The binder covers a mixed patch of its target, a NUMOD4 domain-containing protein from Bacillota. Aromatic side chains on neighboring strands form the middle, with acidic residues beside them. On one side lies a turn rich in glycine and ending in proline; on the other, a loop near the C-terminus offers mostly valines. Every structure and outcome here is computed: the binding labels come from a model's judgement of the interface, not from an experiment.

Target sequence: MSNRKVGGFSMKEEYRVIKEFPRYSISNFGNVKNNKTGHIISQRKAANGYMRVNLRYGDRKYEKPKTRSTHRLVAEHFLNKVDGKDYVNHRDLDKTNNKVDNLEWVTAKENSVHAYKNDKNYANKCLDNLKISHERSKKLIDVYKGDKYIGRFKGKKAVSQALKINEKTVYNGLKGTPSRKGYTFFSAVTEGVV

Starting binder sequence: SPLERALRRLRRLLARLEGEEGETFRRVARAHLRRVVAALGELRERVRRRARASGRSVEAALRRYDRRAERALARHMQEVRRYNQRRAERQARQ

Structure prediction before any mutation:
């Protein structure tokens, strides 16, 4: 079967041995080949739209396969890596089109900007959810009475209302002042902290 | 492990508190630290999954996360240090 042509110049499919998995080769078209059998390895579309392939490191019978992203394999073997650009972007936004001429190394910011341009509603929704999670996380408090864990509360007011104690007691407790009623208050770890 | 290192630091930090109140606080502080470290571990795994799903460098994402997690852990250790100091002050007045 002949290669497809575009204009007066056509790209031919070229295979290179995958460095980490030398039993396989990756092509500039995004095909993965078993070097011993010549068979093209099946790929699957992940929930996020990226194509993935299962590769075995060796020929040991019970070795579990490792999963790799096809677009990254193509970029790693056919594009020159640029320092500081650790992401691989699809120029046409088709995550199944892994031909090398559709791929580029980009920064995290560039990758996010490209996705934003093409799904403005989704990008805005993600940013809003992150903001909401961050704001919520700034107020979470873990509470103990004696050595018993009582629970996690959103803000000093919630603790005060649930335990029927003064908010000042909660504030002072978070600053380190021991409670006369045996409460200990800690700031909780949240997504917004990391 | 990060938990083992944190527990060793905590043990040294709380050694001066005496009596039942001191032992109770040491138990609470250890329990809370385990919760903090577990939460940080869960968030780390979420960072790993998000980086993989987006085609981003997992190593770079985890390095950035680990720096933030160390700061969060340091803040929790400072909270414990303040509590220990205030409890020691109360015991001294008794």
């Amino acid at each position: 079967m002949s290669n497809r042509k575009v204009g007066g110049f056509s790209m031919k499919e070229e295979y290179r041995v995958i460095k980490e998995f030398p039993r396989y080769s990756i092509s500039n078209f995004g095909n993965v080949k078993n070097n011993k059998t010549g068979h093209i390895i099946s790929q699957r579309k992940a929930a996020n739209g990226y194509m993935r392939v299962n590769l075995r490191y060796g020929d040991r019978k019970y070795e579990k396969p490792k999963t790799r992203s096809t677009h990254r394999l193509v970029a790693e073997h056919f594009l020159n890596k640029v320092d500081g650009k650790d992401y691989v972007n699809h120029r046409d936004l088709d995550k199944t089109n892994n031909k090398v001429d559709n791929l580029e190394w980009v920064t995290a910011k560039e990758n996010s900007v490209h996705a934003y341009k093409n799904d403005k509603n989704y990008a805005n929704k993600c940013l809003d959810n992150l903001k909401i999670s961050h704001e919520r996380s700034k107020k979470l408090i873990d509470v103990y009475k004696g050595d018993k864990y009582i629970g996690r509360f959103k803000g000093k007011k919630a603790v005060s209302q649930a335990l029927k104690i003064n908010e000042k007691t909660v504030y002072n407790g978070l600053k380190g002042t021991p409670s006369r009623k045996g409460y200990t208050f800690f700031s909780a770890v949240t997504e917004g902290v990391v | 492990s990060p938990l083992e290192r944190a527990l060793r630091r905590l043990r040294r930090l709380l050694a001066r508190l005496e009596g039942e109140e001191g032992e109770t606080f040491r138990r609470v502080a250890r329990a809370h630290l385990r919760r903090v470290v577990a939460a940080l571990g869960e968030l780390r795994e979420r960072v790993r999954r998000r980086a993989r799903a987006s085609g981003r460098s997992v190593e770079a994402a985890l390095r950035r996360y680990d720096r933030r997690a160390e700061r969060a852990l340091a803040r929790h250790m400072q909270e414990v240090r303040r509590y220990n100091q205030r409890r020691a002050e109360r015991q001294a007045r008794q």

In target numbering, the middle of the patch includes Tyr144, Tyr149, Phe186 and Ser187, with Asp142 and Asp147 as the acidic residues. The turn runs through Lys175, Gly176, Thr177 and Pro178, and the valine-rich loop spans Val189 to Val194. The binder, a minibinder of 94 residues, meets this surface with its second and third helices. Each trial below edits the best design so far, called the baseline, which at first is the starting binder.

Trial 1: H76Y

His76, on the binder's third helix, hydrogen-bonds to the backbone of target Ser187 and lies against Ser187, Ala188 and Val189. The edit puts a larger aromatic side chain there. In the computational model, does H76Y tighten or loosen the complex with the target?

Result: It loosens the predicted complex, by a large margin, and the baseline stays. The model finds no reliable placement for the variant, so there are no new contacts to read and the cause stays open.

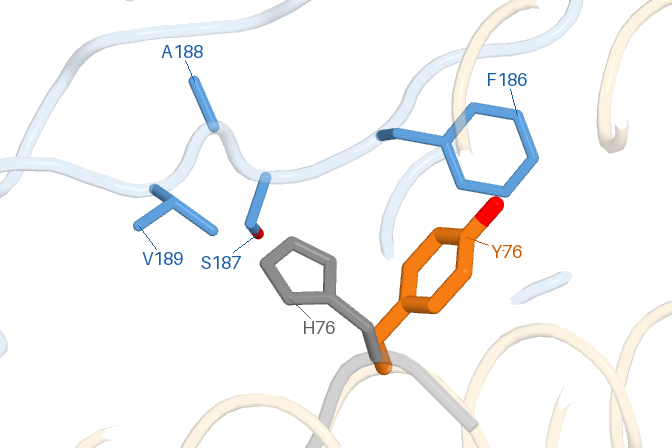
Close-up of H76Y laid onto the earlier design's pose, with the old side chain gray, the new one orange, and target residues Phe186, Ser187, Ala188 and Val189 blue. Here and below, any dashes link polar atoms that lie close in one sampled model; the text counts only contacts that most of the models share.

Trial 2: R35M and L43H

Both positions are on the second helix. Arg35 forms a salt bridge with target Asp142 and hydrogen-bonds to Tyr149, though it also sits near the like-charged Arg152. Leu43 rests on Glu191 and Val194. Give me a call on R35M with L43H: keep, cut, or indifferent?

Result: Cut; predicted binding worsens greatly, and neither edit is carried forward. No dependable pose emerges. Methionine cannot replace arginine's charge beside Asp142, which may contribute, but the pair does not show which edit does the harm.

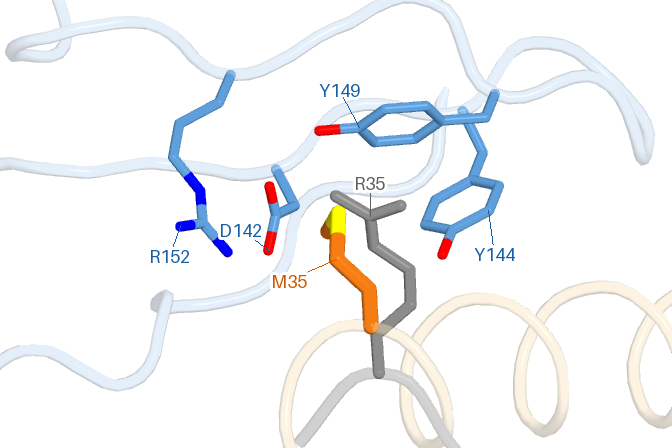
Close-up of R35M laid onto the earlier design's pose, with target residues Asp142, Tyr144, Tyr149 and Arg152.

Trial 3: M77I

Met77 is on the third helix and has no steady contact with the target. The edit exchanges one hydrophobic side chain for another. Explain whether the M77I variant gains or loses affinity for the target compared with the baseline.

Result: It loses predicted affinity, and heavily, so the baseline is unchanged. The variant's placement is unreliable, and since Met77 touches nothing on the target, the contacts do not explain the drop.

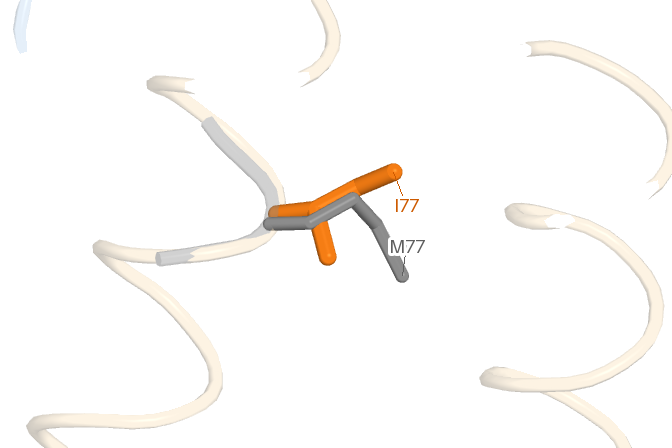
Close-up of M77I, where no target residue is close enough to be drawn.

Trial 4: H76Y and R87I

H76Y returns, now with R87I on the same helix. His76 has the Ser187 backbone hydrogen bond and neighbors described in trial 1; Arg87 lies on target Pro178 and hydrogen-bonds to Thr184. Would you expect H76Y with R87I to loosen this binder's hold on the target?

Result: No, the pair is predicted to tighten it, and both edits enter the new baseline. The pose shifts. Tyr76 now rests on Phe186 and Val189, while Ile87 keeps Pro178 but gives up Thr184. Elsewhere, His32 gains a hydrogen bond to Tyr144, Leu40 reaches Thr190 and Tyr65 reaches Val193; Ala39 leaves Val189, Leu43 leaves Glu191, and Arg35 is no longer close to Arg152. Aromatic and hydrophobic side chains plausibly suit these neighbors. H76Y fails alone in trial 1, but R87I is not tested alone, so the gain belongs to the pair.

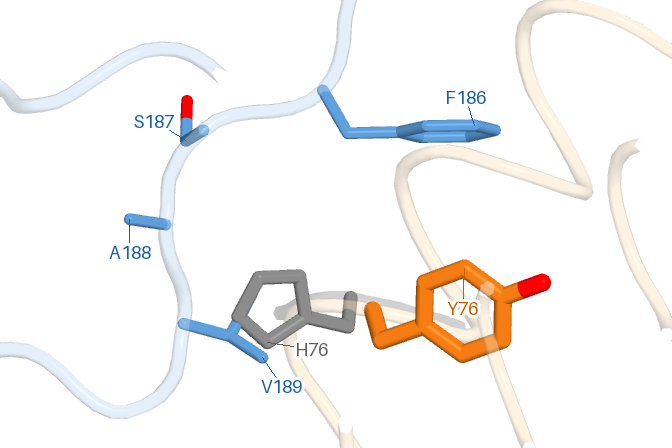
Close-up of H76Y, with target residues Phe186, Ser187, Ala188 and Val189.

Trial 5: E79M

Glu79, on the third helix, hydrogen-bonds to both the backbone and the side chain of target Ser187, and also lies against Phe186. Methionine is uncharged and hydrophobic. In the computational model, does E79M tighten or loosen the complex with the target?

Result: It loosens the modelled complex severely, and the baseline keeps Glu79. No trustworthy pose is found. A likely reason is that methionine's side chain cannot make the hydrogen bonds that glutamate makes to Ser187.

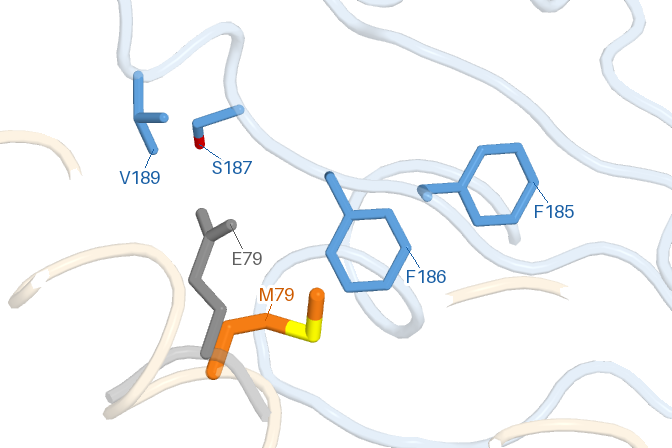
Close-up of E79M laid onto the earlier design's pose, with target residues Phe185, Phe186, Ser187 and Val189.

Trial 6: V58A and I87M

Both edits are on the third helix. Val58 has no steady target contact, while Ile87 rests on target Pro178. Give me a call on V58A with I87M: keep, cut, or indifferent?

Result: Cut; predicted binding worsens by a wide margin, and the baseline stands. Met87 still meets Pro178 and Ala58 still touches nothing, but the pose shifts. Phe25 gains Phe186, while Tyr83 loses its packing on Thr184 and Phe186 and its hydrogen bond to the backbone of Phe185. Those losses may account for the fall, though neither edit can be singled out.

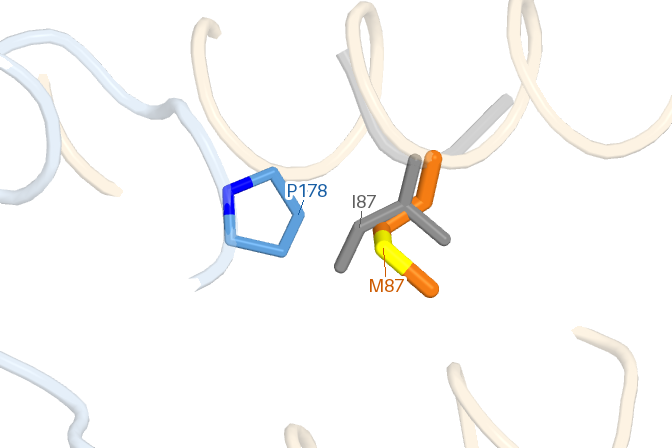
Close-up of I87M, with the old binder laid onto the new pose and target residue Pro178.

Trial 7: E21A

Glu21, on the second helix, only grazes target Pro178. Alanine removes its charge and most of its side chain. Explain whether the E21A variant gains or loses affinity for the target compared with the baseline.

Result: It loses predicted affinity, a clear drop, and Glu21 stays. Ala21 has no steady contact. Yet Arg86 gains packing on Thr177, and Arg90 gains a hydrogen bond to the backbone of Pro178, so the listed contacts do not readily explain the loss.

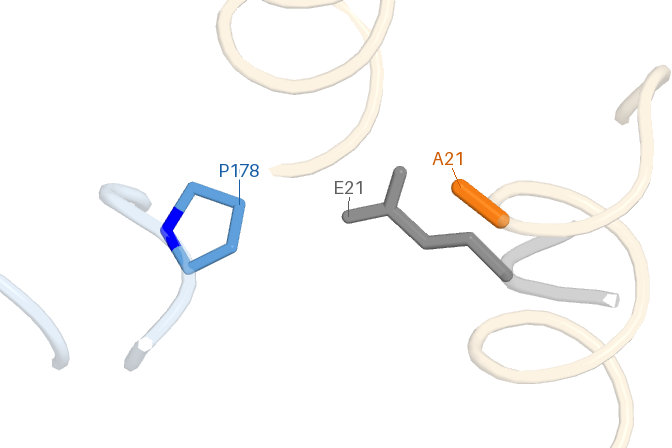
Close-up of E21A, with target residue Pro178.

Trial 8: E21Q and R86F

Glu21 again only grazes Pro178. Arg86, on the third helix, covers target Gly176 and Pro178 and hydrogen-bonds to Thr177. The edits neutralize the first and make the second aromatic. Would you expect E21Q with R86F to loosen this binder's hold on the target?

Result: Yes, it is predicted to loosen it drastically, and the baseline is kept. The model settles on no clear arrangement. Phenylalanine's side chain cannot hydrogen-bond to Thr177 as arginine does, which may matter, but the two edits are not separated.

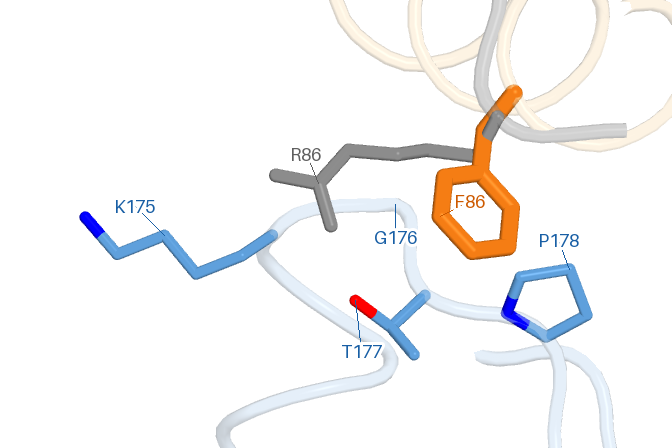
Close-up of R86F laid onto the earlier design's pose, with target residues Lys175, Gly176, Thr177 and Pro178.

Trial 9: R35Y

In the present baseline, Arg35 lies against target Tyr149. Tyrosine would set one aromatic ring near another, at the cost of the positive charge. In the computational model, does R35Y tighten or loosen the complex with the target?

Result: It loosens the predicted complex greatly, so Arg35 remains. No credible pose is returned. Loss of the positive charge in a region that includes Asp142 is one possible reason.

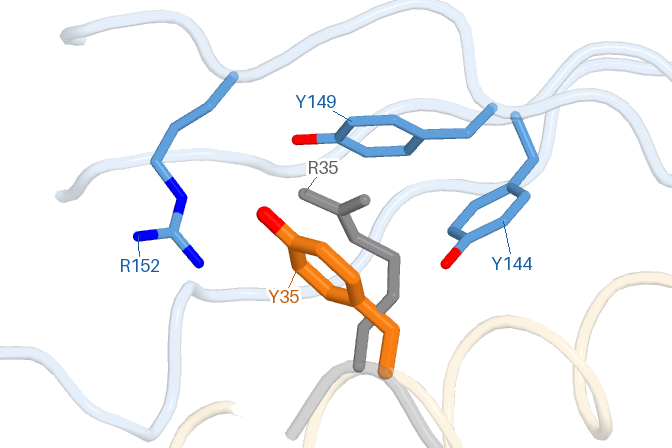
Close-up of R35Y laid onto the earlier design's pose, with target residues Tyr144, Tyr149 and Arg152.

Trial 10: R35F

The same Arg35, still against Tyr149, is now replaced by phenylalanine, an aromatic residue without tyrosine's hydroxyl group. Give me a call on R35F: keep, cut, or indifferent?

Result: Cut; binding is predicted to be far worse, and the baseline does not move. Again the variant has no well-defined placement. Methionine, tyrosine and phenylalanine all lack arginine's charge, which fits the three failures here, although methionine came with a second edit.

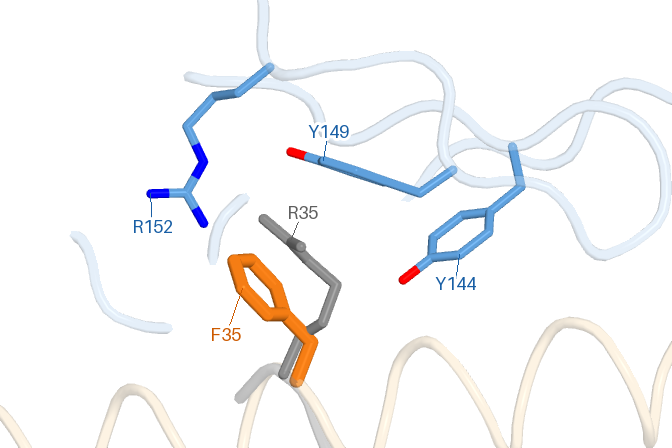
Close-up of R35F laid onto the earlier design's pose, with target residues Tyr144, Tyr149 and Arg152.

Trial 11: A39S and L40D

These neighbors are on the second helix. Ala39 has a marginal contact with target Thr190, and Leu40 is set against Thr190 and Val193. The edits bring in a small polar residue and a negative charge. Explain whether the A39S and L40D variant gains or loses affinity for the target compared with the baseline.

Result: It loses predicted affinity on a large scale, and both edits are dropped. The pose cannot be trusted. A charged aspartate is probably a poor match for Val193, but the contribution of A39S is unknown.

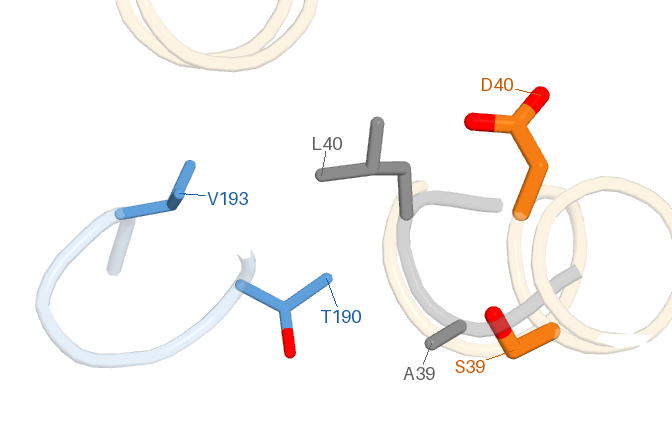
Close-up of A39S and L40D laid onto the earlier design's pose, with target residues Thr190 and Val193.

Trial 12: H32F

His32, on the second helix, touches target Asp142, Tyr144 and Phe186, and hydrogen-bonds to Tyr144. Phenylalanine keeps an aromatic ring but is nonpolar. Would you expect H32F to loosen this binder's hold on the target?

Result: Yes, the hold is predicted to loosen badly, and His32 stays in the baseline. No firm pose results. The likely cost is the hydrogen bond to Tyr144, which phenylalanine's side chain cannot make.

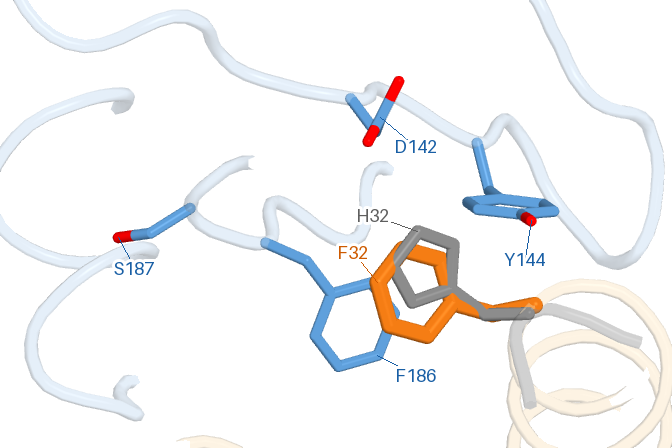
Close-up of H32F laid onto the earlier design's pose, with target residues Asp142, Tyr144, Phe186 and Ser187.

Trial 13: R68K

Arg68, on the third helix, hydrogen-bonds to the backbone of target Gly192 and Val193 and also rests on Val193. Lysine keeps the positive charge. In the computational model, does R68K tighten or loosen the complex with the target?

Result: It tightens the modelled complex, and R68K joins the new baseline. Lys68 still lies on Val193, but the two backbone hydrogen bonds are no longer seen. The contacts therefore do not explain the improvement; they show only that the packing survives.

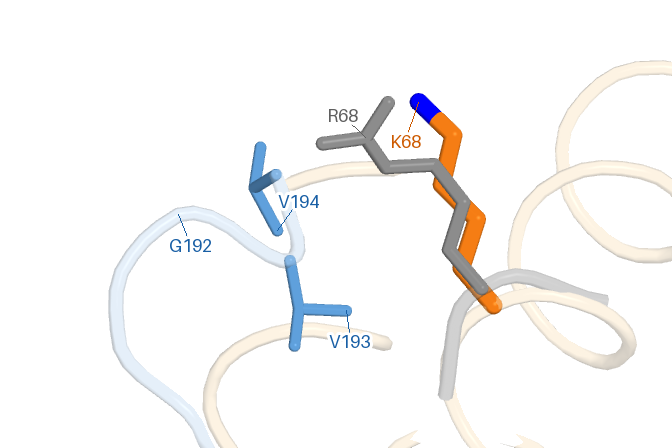
Close-up of R68K, with target residues Gly192, Val193 and Val194.

Trial 14: Y76H and R90E

Tyr76 touches target Phe186 and Val189, and Arg90 rests on Pro178, both from the third helix. The edits restore histidine at 76 and reverse the charge at 90. Give me a call on Y76H with R90E: keep, cut, or indifferent?

Result: Cut; predicted binding worsens sharply, and the baseline keeps Tyr76 and Arg90. His76 holds Phe186 but not Val189, and Glu90 has no steady contact. Val80 gains Phe186 and Arg86 a hydrogen bond to Thr177, but Leu40 loses Thr190, and Arg75 loses both its packing on Val189 and its hydrogen bond to that residue's backbone. The lost contacts plausibly outweigh the gains, with the blame shared between the edits.

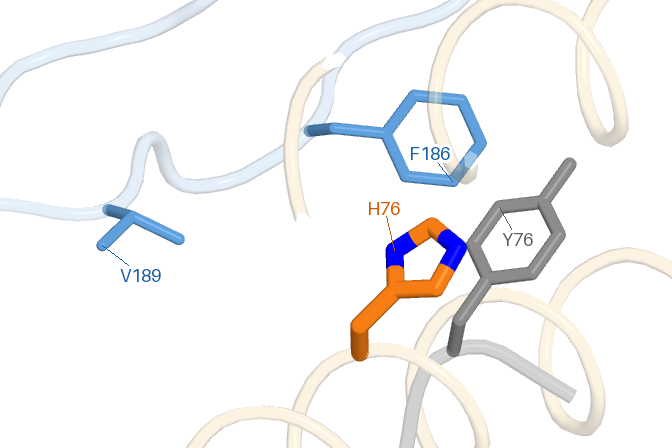
Close-up of Y76H, with target residues Phe186 and Val189.

Trial 15: R82E

Arg82, on the third helix, lies along target Lys175. Glutamate is shorter and carries the opposite charge, which might seem attractive beside a lysine. Explain whether the R82E variant gains or loses affinity for the target compared with the baseline.

Result: It loses predicted affinity, by a large amount, and Arg82 is retained. Glu82 makes only faint contact with Lys175 and Gly176. Val47 also loses Val194, and Arg75 loses its packing and backbone hydrogen bond at Val189. Glutamate's shorter reach may explain the weaker local contact.

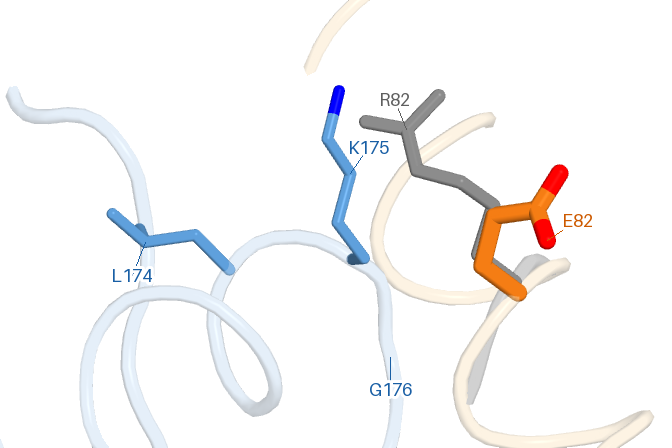
Close-up of R82E, with target residues Leu174, Lys175 and Gly176.

Trial 16: R82I

Arg82, in the same place against Lys175, now gives way to isoleucine, which is short, uncharged and hydrophobic. Would you expect R82I to loosen this binder's hold on the target?

Result: Yes, it is predicted to loosen it strongly, and the baseline is unaltered. Ile82 has only slight contact with Lys175 and Gly176. Like glutamate, it is shorter than arginine, so reduced reach is a reason that fits both variants.

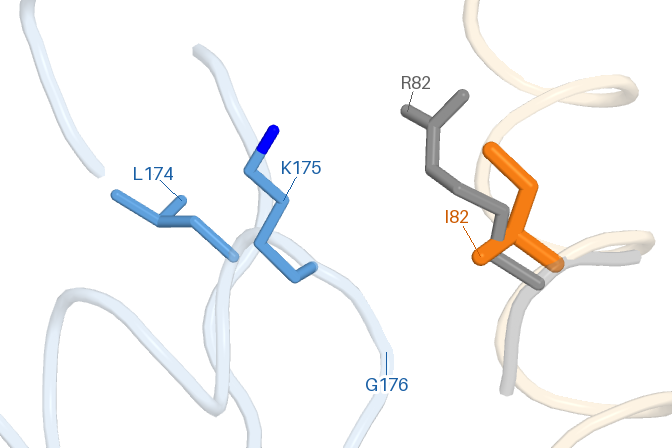
Close-up of R82I, with target residues Leu174, Lys175 and Gly176.

Trial 17: V28A and L43E

On the second helix, Val28 fits against target Tyr144, Asp147 and Thr184, while Leu43 covers Val194. The edits shrink the first and give the second a negative charge. In the computational model, does V28A with L43E tighten or loosen the complex with the target?

Result: It loosens the predicted complex profoundly, and neither edit is kept. The variant has no dependable pose. Less hydrophobic surface at 28 and a charge facing Val194 are both plausible causes, and the trial cannot divide them.

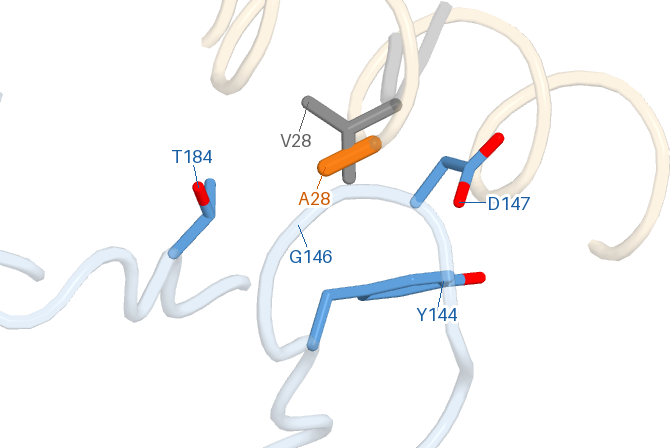
Close-up of V28A laid onto the earlier design's pose, with target residues Tyr144, Gly146, Asp147 and Thr184.

Trial 18: R50H and R75Y

Arg50, on the second helix, barely reaches target Val194. Arg75, on the third, rests on Val189 and hydrogen-bonds to its backbone. Give me a call on R50H with R75Y: keep, cut, or indifferent?

Result: Cut; binding is predicted to be much worse, and the baseline holds. No convincing placement is found. Losing Arg75's contacts at Val189 may contribute, but R50H is changed at the same time.

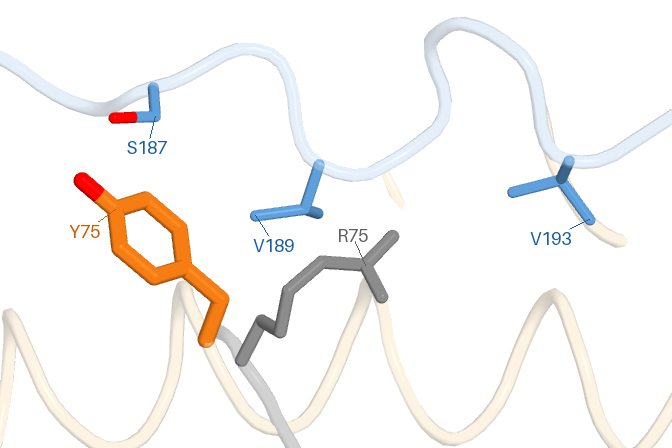
Close-up of R75Y laid onto the earlier design's pose, with target residues Ser187, Val189 and Val193.

The overall best is the baseline set in trial 13, which carries H76Y, R87I and R68K. It is predicted to bind far better than the starting binder, with a confidently modelled interface.

Final binder sequence: SPLERALRRLRRLLARLEGEEGETFRRVARAHLRRVVAALGELRERVRRRARASGRSVEAALRRYDRKAERALARYMQEVRRYNQRIAERQARQ

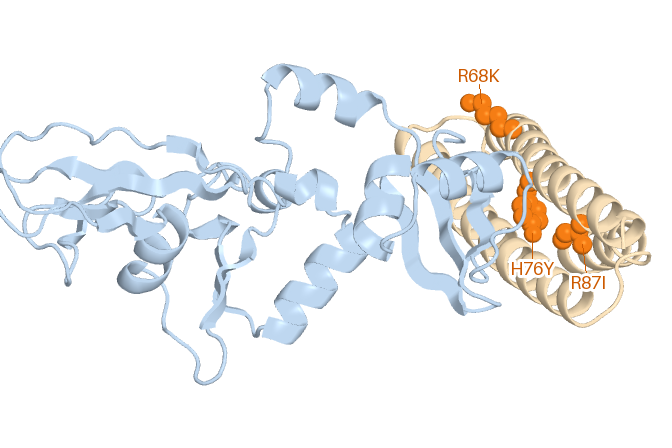
The whole final complex, with the target pale blue, the binder pale orange, and the side chains that differ from the start shown as orange spheres.

What this target wants from a binder

The predictions favor polar side chains at selected points in the middle of the patch. Glutamate at 79 answers Ser187, histidine at 32 answers Tyr144, and arginine at 35 lies on Tyr149; nonpolar replacements at 79 and 32, and uncharged ones at 35, are all predicted to do badly. At 82, the predictions favor a long arginine along Lys175 over glutamate or isoleucine.

Around these points, hydrophobic contact seems to help. Tyrosine at 76 meets Phe186 and Val189, and isoleucine at 87 meets Pro178, but their benefit is seen only together. Leu40 and Leu43 face the valine-rich loop and Val28 sits near Tyr144; adding charge at 40 or 43, or trimming 28, is best avoided, though those warnings come from paired edits. Lysine at 68 is favored over arginine for reasons the contacts do not reveal.

Caution also applies at the edges. Glu21 and Met77 touch the target little or not at all, yet replacing either is predicted to hurt. Arg75, Arg86 and Arg90 look worth keeping for their contacts, although each is tested only alongside another edit.